# Changing a nanobody against a bacterial DUF1653 protein

The target is a bacterial DUF1653 domain-containing protein.

Target sequence: MQLGIYRHYKGREYLVIGIAKYEENLEDMVIYQALYDDYTLWARKREVFEEQVDIPEAGYSGPRFQFVRPFTPEDLVAHPQALWTAR

Starting nanobody, numbered sequentially rather than by an antibody scheme: DVQLVESGGGSVQAGGSLRLSCAASGKTPRILLYGWFRQAPGKEREGVAAGNSVDGSTYYADSVKGRFTVSLDNAENTVYLQMNSLKPEDTALYYCAAEFLFEIDDDGPLLALYWGQGTQVTVSS

Structure prediction before any mutation:
């Protein structure tokens, strides 16, 4: 899985920062951060993150998340609240 | 763990120059992205300048283009901000940020962004 900016099918962008093991069952969890509102840090099972979806009411059929690009200096300047560390 | 330490802040007359430094301490991998942010009293924190150590690209906020230069010394793991032609509106608390790529055993790479505590820059008219 490539790290960087992904676009959800609803149009919002997220920064994928890594993959971690869920300790209880060793499943891969994608760790990603919303680049809007409160910049919430999320975790989701990798197979769900990478799945194809069919959303008839939105007229959409395709990946749930689409890779867009690596995180850039412009992205960093534009997102002063991007916090994916303890600090 | 990783700690970023800023220095070089202070008071200067309008038109003057300052050079901010931000040193990464501890056992750190190579810095990937690096940048500077600032927050003036009563304002939101804003991005100032950033760079990419891999491809050498940089980006500047319009308010500082041509006056500020961000750079990285890879050998010293130190980020710099050269500030020239300073104006009173540049007065703020300046924070550095650095992005590291950590290798985590069998889990693969993890990006982590660290912040410094800030250094004050005051520009008088």
């Amino acid at each position: 899985m490539q790290l960087g900016i992904y676009r959800h099918y609803k149009g919002r962008e997220y920064l994928v920062i890594g993959i971690a093991k869920y300790e209880e069952n060793l499943e891969d969890m994608v760790i990603y951060q919303a680049l809007y509102d409160d910049y919430t840090l999320w975790a989701r099972k990798r197979e769900v993150f990478e799945e194809q979806v069919d959303i008839p009411e939105a007229g959409y059929s395709g990946p749930r998340f689409q890779f867009v690009r690596p995180f850039t200096p412009e992205d960093l300047v534009a997102h002063p609240q991007a916090l994916w560390t303890a600090r | 763990d990783v700690q970023l330490v800023e220095s070089g802040g202070g008071s200067v007359q309008a038109g003057g120059s300052l050079r901010l430094s931000c040193a990464a301490s501890g056992k750190t991998p190579r810095i990937l992205l690096y940048g500077w942010f600032r927050q003036a009293p009563g304002k939101e924190r804003e991005g100032v300048a950033a760079g990419n150590s891999v491809d050498g690209s940089t980006y500047y906020a319009d308010s500082v283009k041509g006056r500020f230069t961000v750079s990285l010394d890879n050998a010293e793991n130190t980020v710099y901000l050269q500030m020239n032609s300073l104006k009173p509106e540049d007065t703020a608390l300046y924070y550095c940020a650095a992005e590291f790529l950590f290798e985590i055993d069998d889990d693969g790479p993890l990006l982590a962004l660290y912040w410094g505590q800030g250094t004050q820059v005051t520009v008088s008219s």

Every structure and binding outcome here is a computational prediction, not a measurement.

## Candidate 1: G108R

Gly108, in the binder's CDR3, has no steady contact with the target. G108R leaves the nanobody a stronger predicted binder than the starting design. The arginine lies against target Lys21, and since both are positive, the gain presumably comes from packing of the long side chain rather than from charge. This candidate becomes the reference, the best design so far, on which further changes are made.

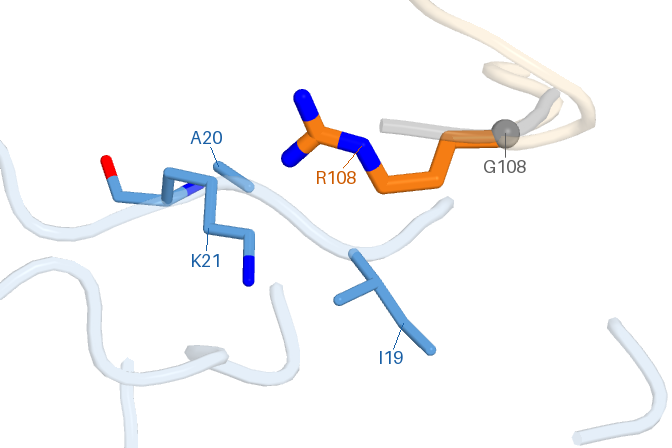
G108R near target Ile19, Ala20 and Lys21, with the old side chain gray, the new one orange and target residues blue. Dashes in these pictures mark polar contacts in a single prediction; the text goes by what most predictions agree on, which may be fewer bonds.

## Candidate 2: G51Y + A112D

Gly51 in CDR2 grazes target Pro73, and Ala112 in CDR3 rests on target Trp84. Versus the reference, this variant is predicted to be much the weaker binder. It has no reliable pose. A carboxylate pressed against tryptophan could be costly, as could a bulky ring replacing glycine, and we cannot separate the two. Neither is kept.

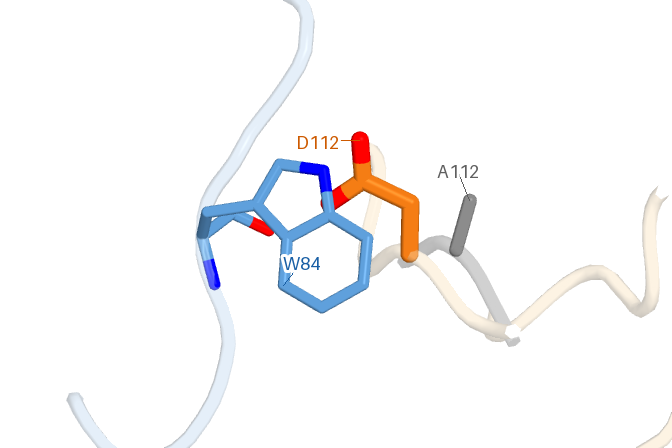
A112D beside target Trp84, with the variant laid onto the earlier design's pose.

## Candidate 3: P109E

Pro109 in CDR3 sits against target Leu3. With P109E, predicted binding stays about where it was. The glutamate only skims target Leu3, Ile17, Gly18 and Ile19, so the proline's packing seems dispensable. The reference stands.

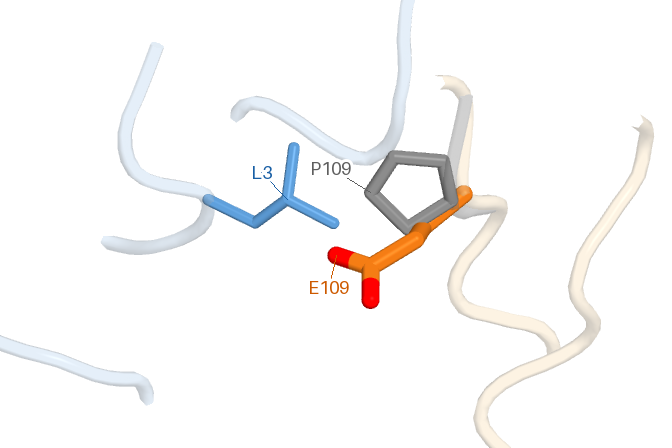
P109E beside target Leu3.

## Candidate 4: S57K + L111N

Ser57 in CDR2 brushes target Pro73. Leu111 in CDR3 packs against target Leu3 and Ile17 and shares a main-chain hydrogen bond with Ile17. Following these changes, the nanobody is expected to bind far more weakly, and both are dropped. No dependable pose emerges. I suspect the polar asparagine on a hydrophobic patch, though this pair does not isolate it.

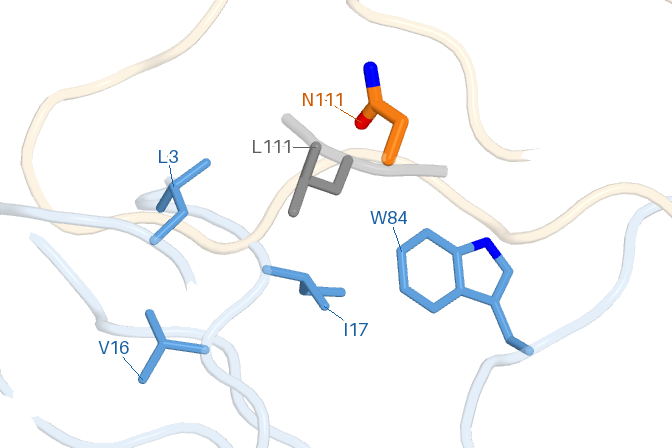
L111N with target Leu3, Val16, Ile17 and Trp84, superimposed on the earlier design's pose.

## Candidate 5: R108G + L113R

In CDR3, Arg108 touches target Lys21, and Leu113 touches target Leu76 and Leu83. Bearing both substitutions, the nanobody is predicted to bind much less strongly, so the reference holds. The variant cannot be placed with confidence. Gly108 merely restores the starting residue, which suggests that much of the damage comes from putting a charge against two target leucines.

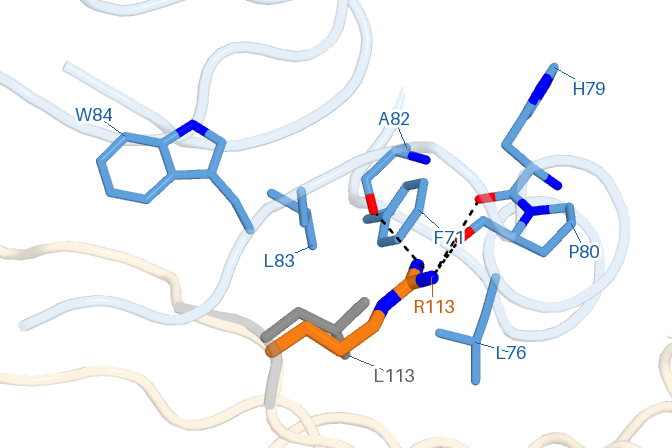
L113R among target Phe71, Leu76, His79, Pro80, Ala82, Leu83 and Trp84.

## Candidate 6: L33I

Leu33 in CDR1 nestles against target Phe71, Thr72, Pro73 and Leu76. L33I leaves a weaker predicted binder and is discarded. Isoleucine reaches the same residues, but binder Ala50 loses its contact with target Leu76. Branching closer to the backbone may shift the local fit even though hydrophobicity is preserved.

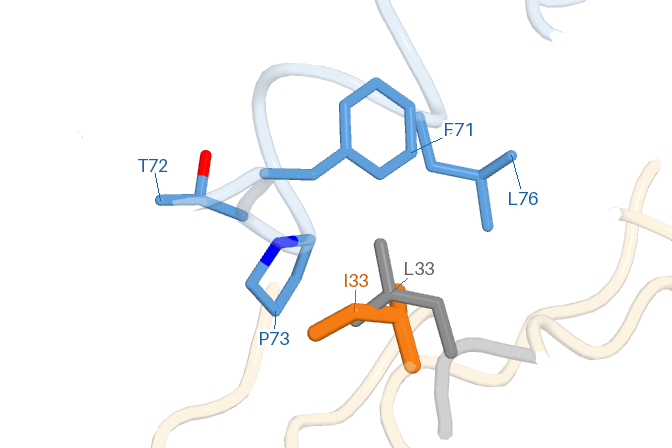
L33I with target Phe71, Thr72, Pro73 and Leu76.

## Candidate 7: L111K

Here binder Leu111, with its packing on target Leu3 and Ile17 and its backbone hydrogen bond, changes alone. Versus the reference, the lysine variant is modelled as far the weaker binder. It finds no convincing pose and is set aside. As with asparagine, the likely trouble is a polar group where the target offers aliphatic side chains.

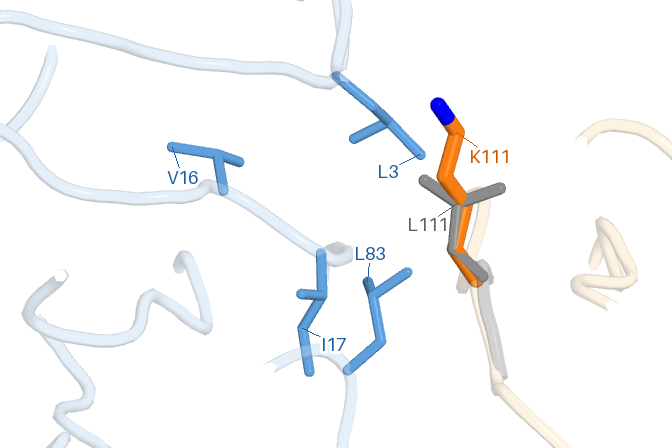
L111K with target Leu3, Val16, Ile17 and Leu83.

## Candidate 8: E99L + P109E

In CDR3, Glu99 just reaches target Phe71, while Pro109 rests on target Leu3. With this pair, predicted binding goes up, and both changes enter the reference. Leu99 packs against target Leu83, while Glu109 again only skims the surface. Since P109E alone made little difference, the gain probably comes from E99L, which trades a charge for a nonpolar side chain in hydrophobic surroundings.

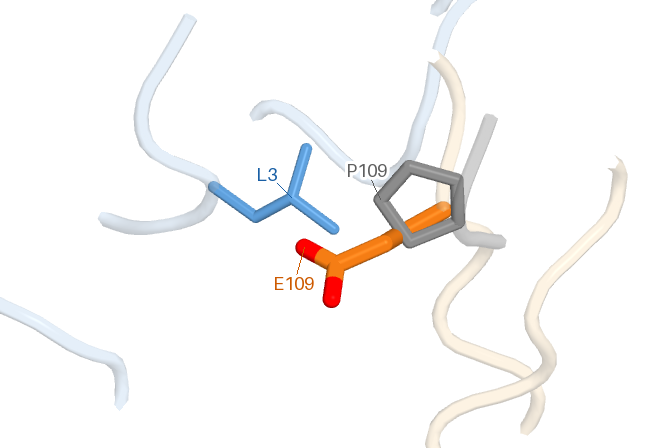
P109E next to target Leu3.

## Candidate 9: T28G

Thr28 in CDR1 makes no lasting contact with the target. Following T28G, the nanobody is expected to bind about as strongly as before. Glycine makes none either, as befits a position outside the interface. The reference keeps threonine.

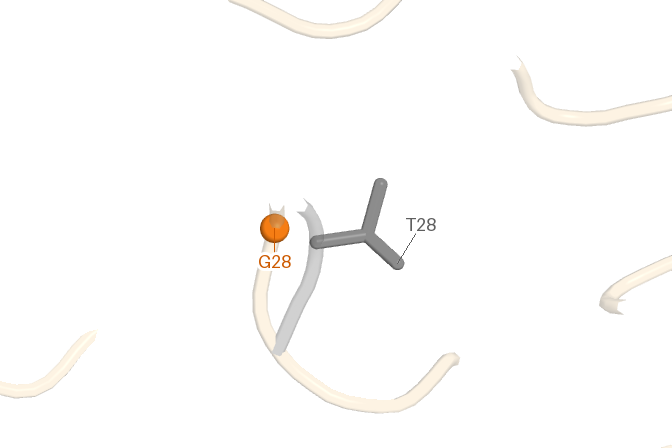
T28G, with no target residue near enough to draw.

## Candidate 10: G35N + L111F

Gly35 in CDR1 lightly touches target Leu76, and binder Leu111 lies on target Leu3 and Ile17. Bearing these substitutions, the nanobody binds far less strongly in the prediction, and neither is retained. There is no trustworthy pose to inspect. Phenylalanine is hydrophobic but may be the wrong shape, or asparagine may crowd the space that glycine leaves.

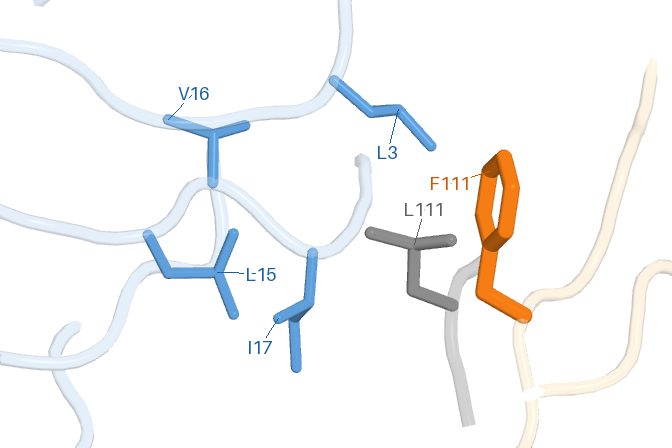
L111F with target Leu3, Leu15, Val16 and Ile17, overlaid on the earlier design's pose.

## Candidate 11: S57E + R108Y

Binder Ser57 brushes target Pro73, and in the current reference Arg108 leans on target Ile19. S57E + R108Y leaves an about equally good predicted binder. Glu57 settles on Pro73, while Tyr108 packs against target Ile19, Lys21 and Asp28 and hydrogen-bonds to the last two. The contacts do not explain why these additions bring no gain. The reference is unchanged.

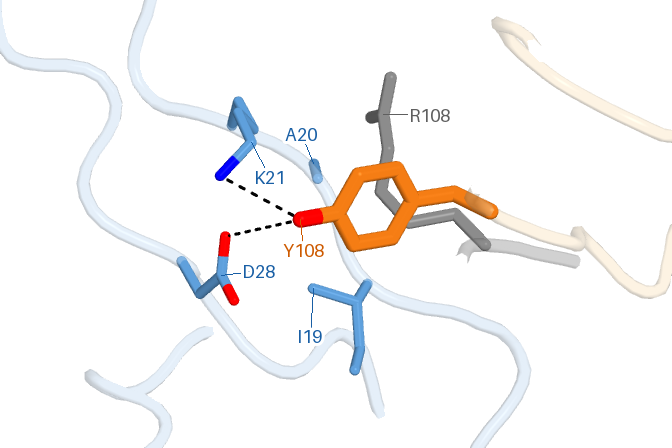
R108Y with target Ile19, Ala20, Lys21 and Asp28.

## Candidate 12: Y34R

Tyr34 in CDR1 has only a glancing contact with target Leu76. Versus the reference, the Y34R variant is predicted to be the stronger binder, and it takes over as the reference.

Arg34 hardly touches Leu76 either, and the differences lie elsewhere. In the binder's framework, Phe37 and Arg45 gain packing on target Trp84, and Arg45 hydrogen-bonds to the backbone of target Pro80. Meanwhile binder Leu99 comes off target Leu83, and binder Leu113 off target Leu76. I read this as an indirect effect, perhaps a small reseating of the nanobody.

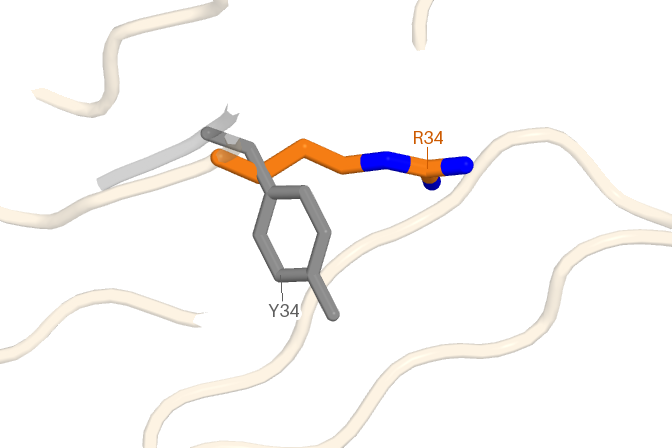
Y34R, with no target residue close enough to be shown.

## Candidate 13: S57D

Binder Ser57 sits just within reach of target Pro73. With S57D, computed binding essentially stays put, and serine is retained. Aspartate touches the proline just as lightly, so its charge probably stays in solvent.

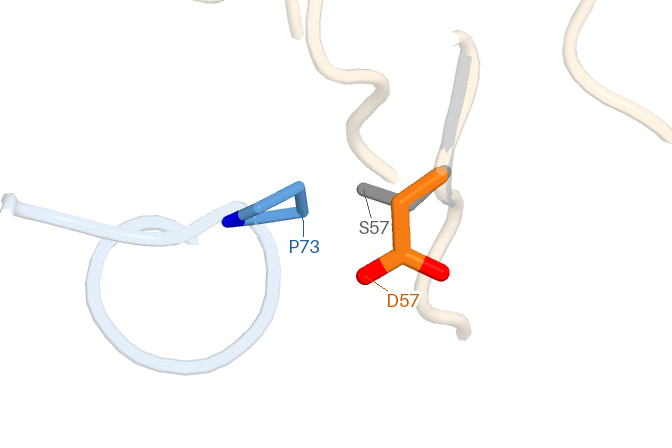
S57D beside target Pro73.

## Candidate 14: N52S

Asn52 in CDR2 packs against target Pro73. Following N52S, the nanobody is predicted to bind about as well as before. Serine keeps the contact, suggesting that the amide is not essential. The change is not carried forward.

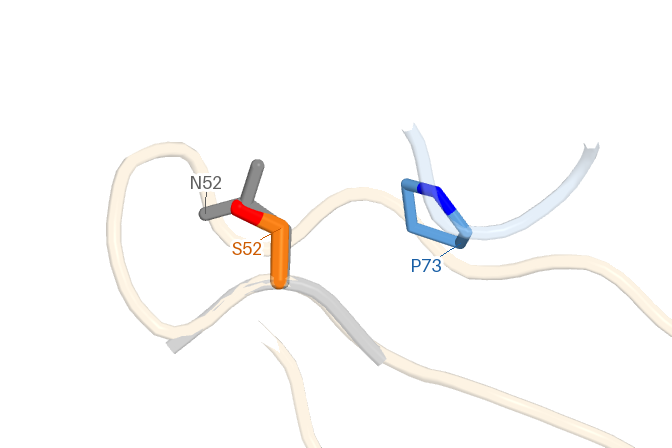
N52S beside target Pro73.

## Candidate 15: L113Y

Binder Leu113 now rests on target Leu83 and Trp84. Bearing L113Y, the nanobody is expected to bind less strongly, so leucine stays. Tyrosine keeps both partners and adds target Leu76, so lost packing does not account for the result. Its bulk or its hydroxyl may suit this hydrophobic spot poorly.

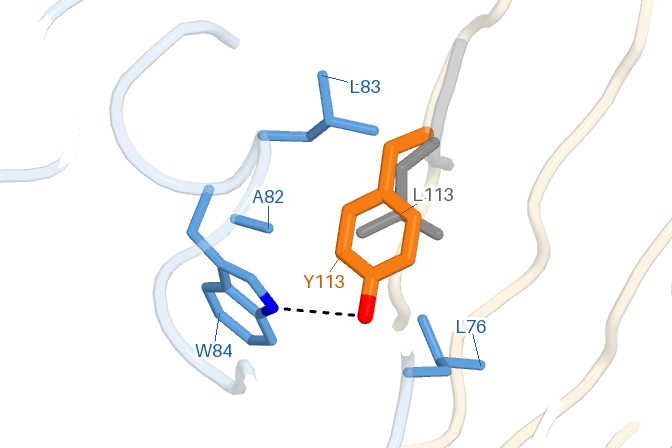
L113Y with target Leu76, Ala82, Leu83 and Trp84.

## Candidate 16: S57N

Binder Ser57, at the edge of target Pro73, becomes an amide. S57N leaves a binder predicted to be about as good, and the reference stands. The contact remains marginal, consistent with a tolerant position on the rim.

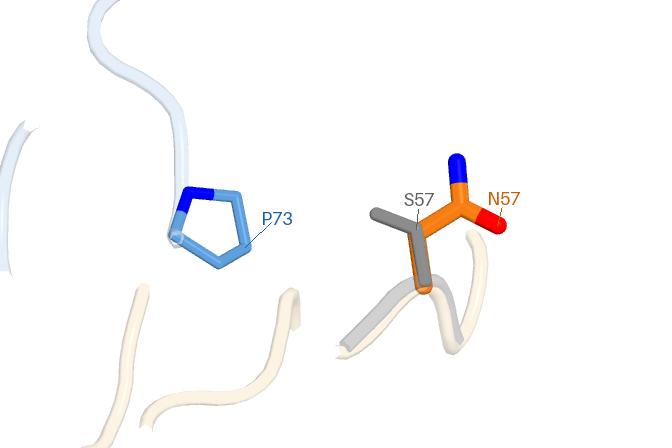
S57N beside target Pro73.

## Candidate 17: G35L

Binder Gly35 makes only faint contact with target Leu76. Versus the reference, G35L is computed to give a far weaker binder and is rejected. No reliable pose is found. There may be no room for a large side chain here, which would also fit the candidate containing G35N.

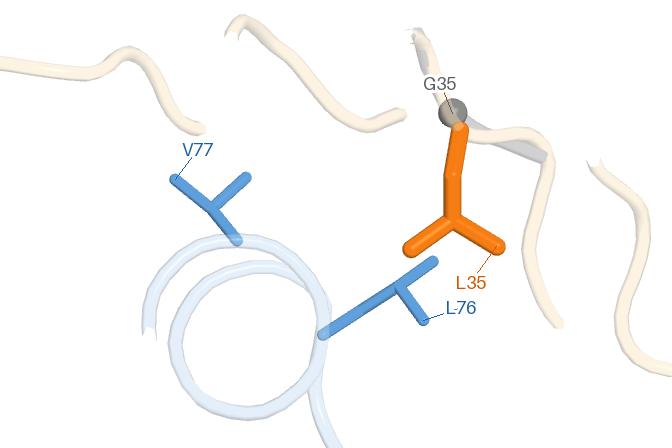
G35L near target Leu76 and Val77, with the variant placed on the earlier design's pose.

## Candidate 18: A50V + G51I

In CDR2, Ala50 lies against target Pro73 and Leu76, and Gly51 grazes Pro73. With both enlarged, predicted binding falls steeply, and neither change is kept. The new residues touch what the old ones did. Binder Phe37 gains target Val77 and binder Leu113 regains Leu76, but Phe37 and Arg45 lose target Trp84, and the Arg45 hydrogen bond to target Pro80 goes. Added bulk at either position may push the framework out of place.

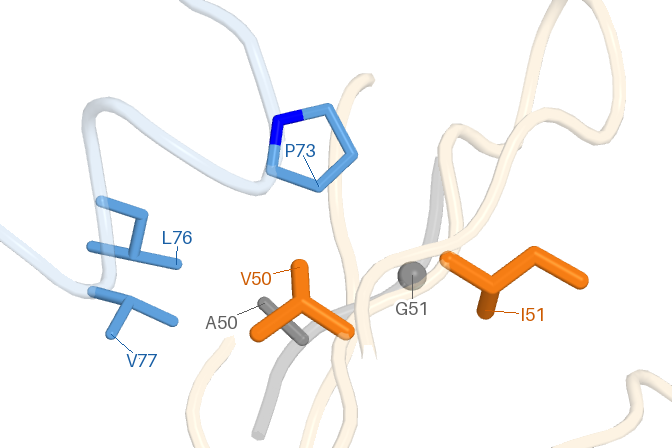
A50V + G51I with target Pro73, Leu76 and Val77.

## Candidate 19: L33I + L110V

Binder Leu33 covers target Phe71, Thr72, Pro73 and Leu76, while Leu110 in CDR3 rests on target Ile17. Following these changes, the nanobody is modelled as binding more weakly, and the reference holds. Ile33 keeps its partners, but the shorter Val110 only grazes target Leu3, Ile17 and Gly18. Binder Ala50 again loses Leu76, Phe37 loses target Trp84, and Arg45 loses its bond to target Pro80. L33I was unfavorable alone, so the share due to L110V is unclear.

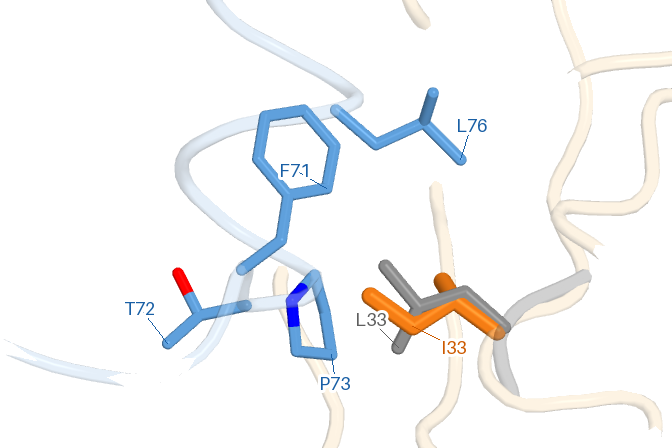
L33I against target Phe71, Thr72, Pro73 and Leu76.

## The final design: Y34R + E99L + G108R + P109E

The best design overall is candidate 12. It is predicted to bind far better than the starting nanobody, with a confidently modelled interface.

Final sequence: DVQLVESGGGSVQAGGSLRLSCAASGKTPRILLRGWFRQAPGKEREGVAAGNSVDGSTYYADSVKGRFTVSLDNAENTVYLQMNSLKPEDTALYYCAALFLFEIDDDRELLALYWGQGTQVTVSS

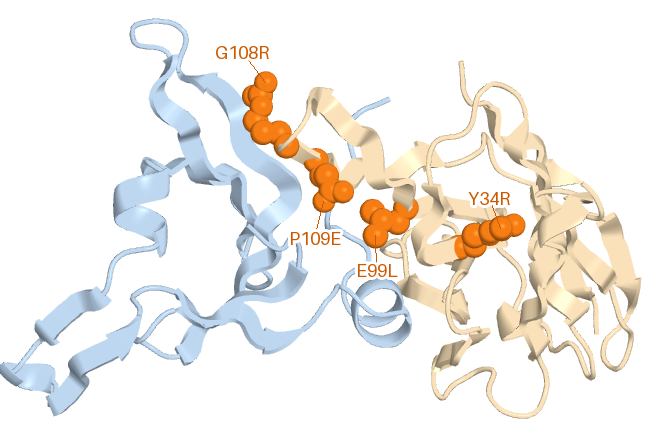
The whole final complex, with the target pale blue, the binder pale orange and side chains that differ from the start as orange spheres.

## What this target wants from a binder

The predictions favor closely fitted hydrophobic packing. Binder Leu110 and Leu111 cover target Ile17, with Leu111 adding a backbone hydrogen bond there and a contact with target Leu3. Binder Leu33, Ala50, Asn52 and Tyr59 surround target Pro73 and its helix, while Leu99 meets target Phe71 and Leu113 meets target Leu83 and Trp84. The framework contributes too: Phe37, Arg45 and Trp115 gather around Trp84, Arg45 hydrogen-bonds to target Pro80, and the Gly116 backbone to target Arg87.

Among the residues tried, the predictions prefer leucine at binder positions 33, 111 and 113, and probably at 99. They favor a large side chain over glycine at 108, and arginine over tyrosine at 34, apparently for its indirect effect. Positions 28, 52, 57 and 109 look more forgiving. They argue against polar or charged residues at 111 and 113, isoleucine at 33, and added bulk at Gly35 or the Ala50 and Gly51 pair.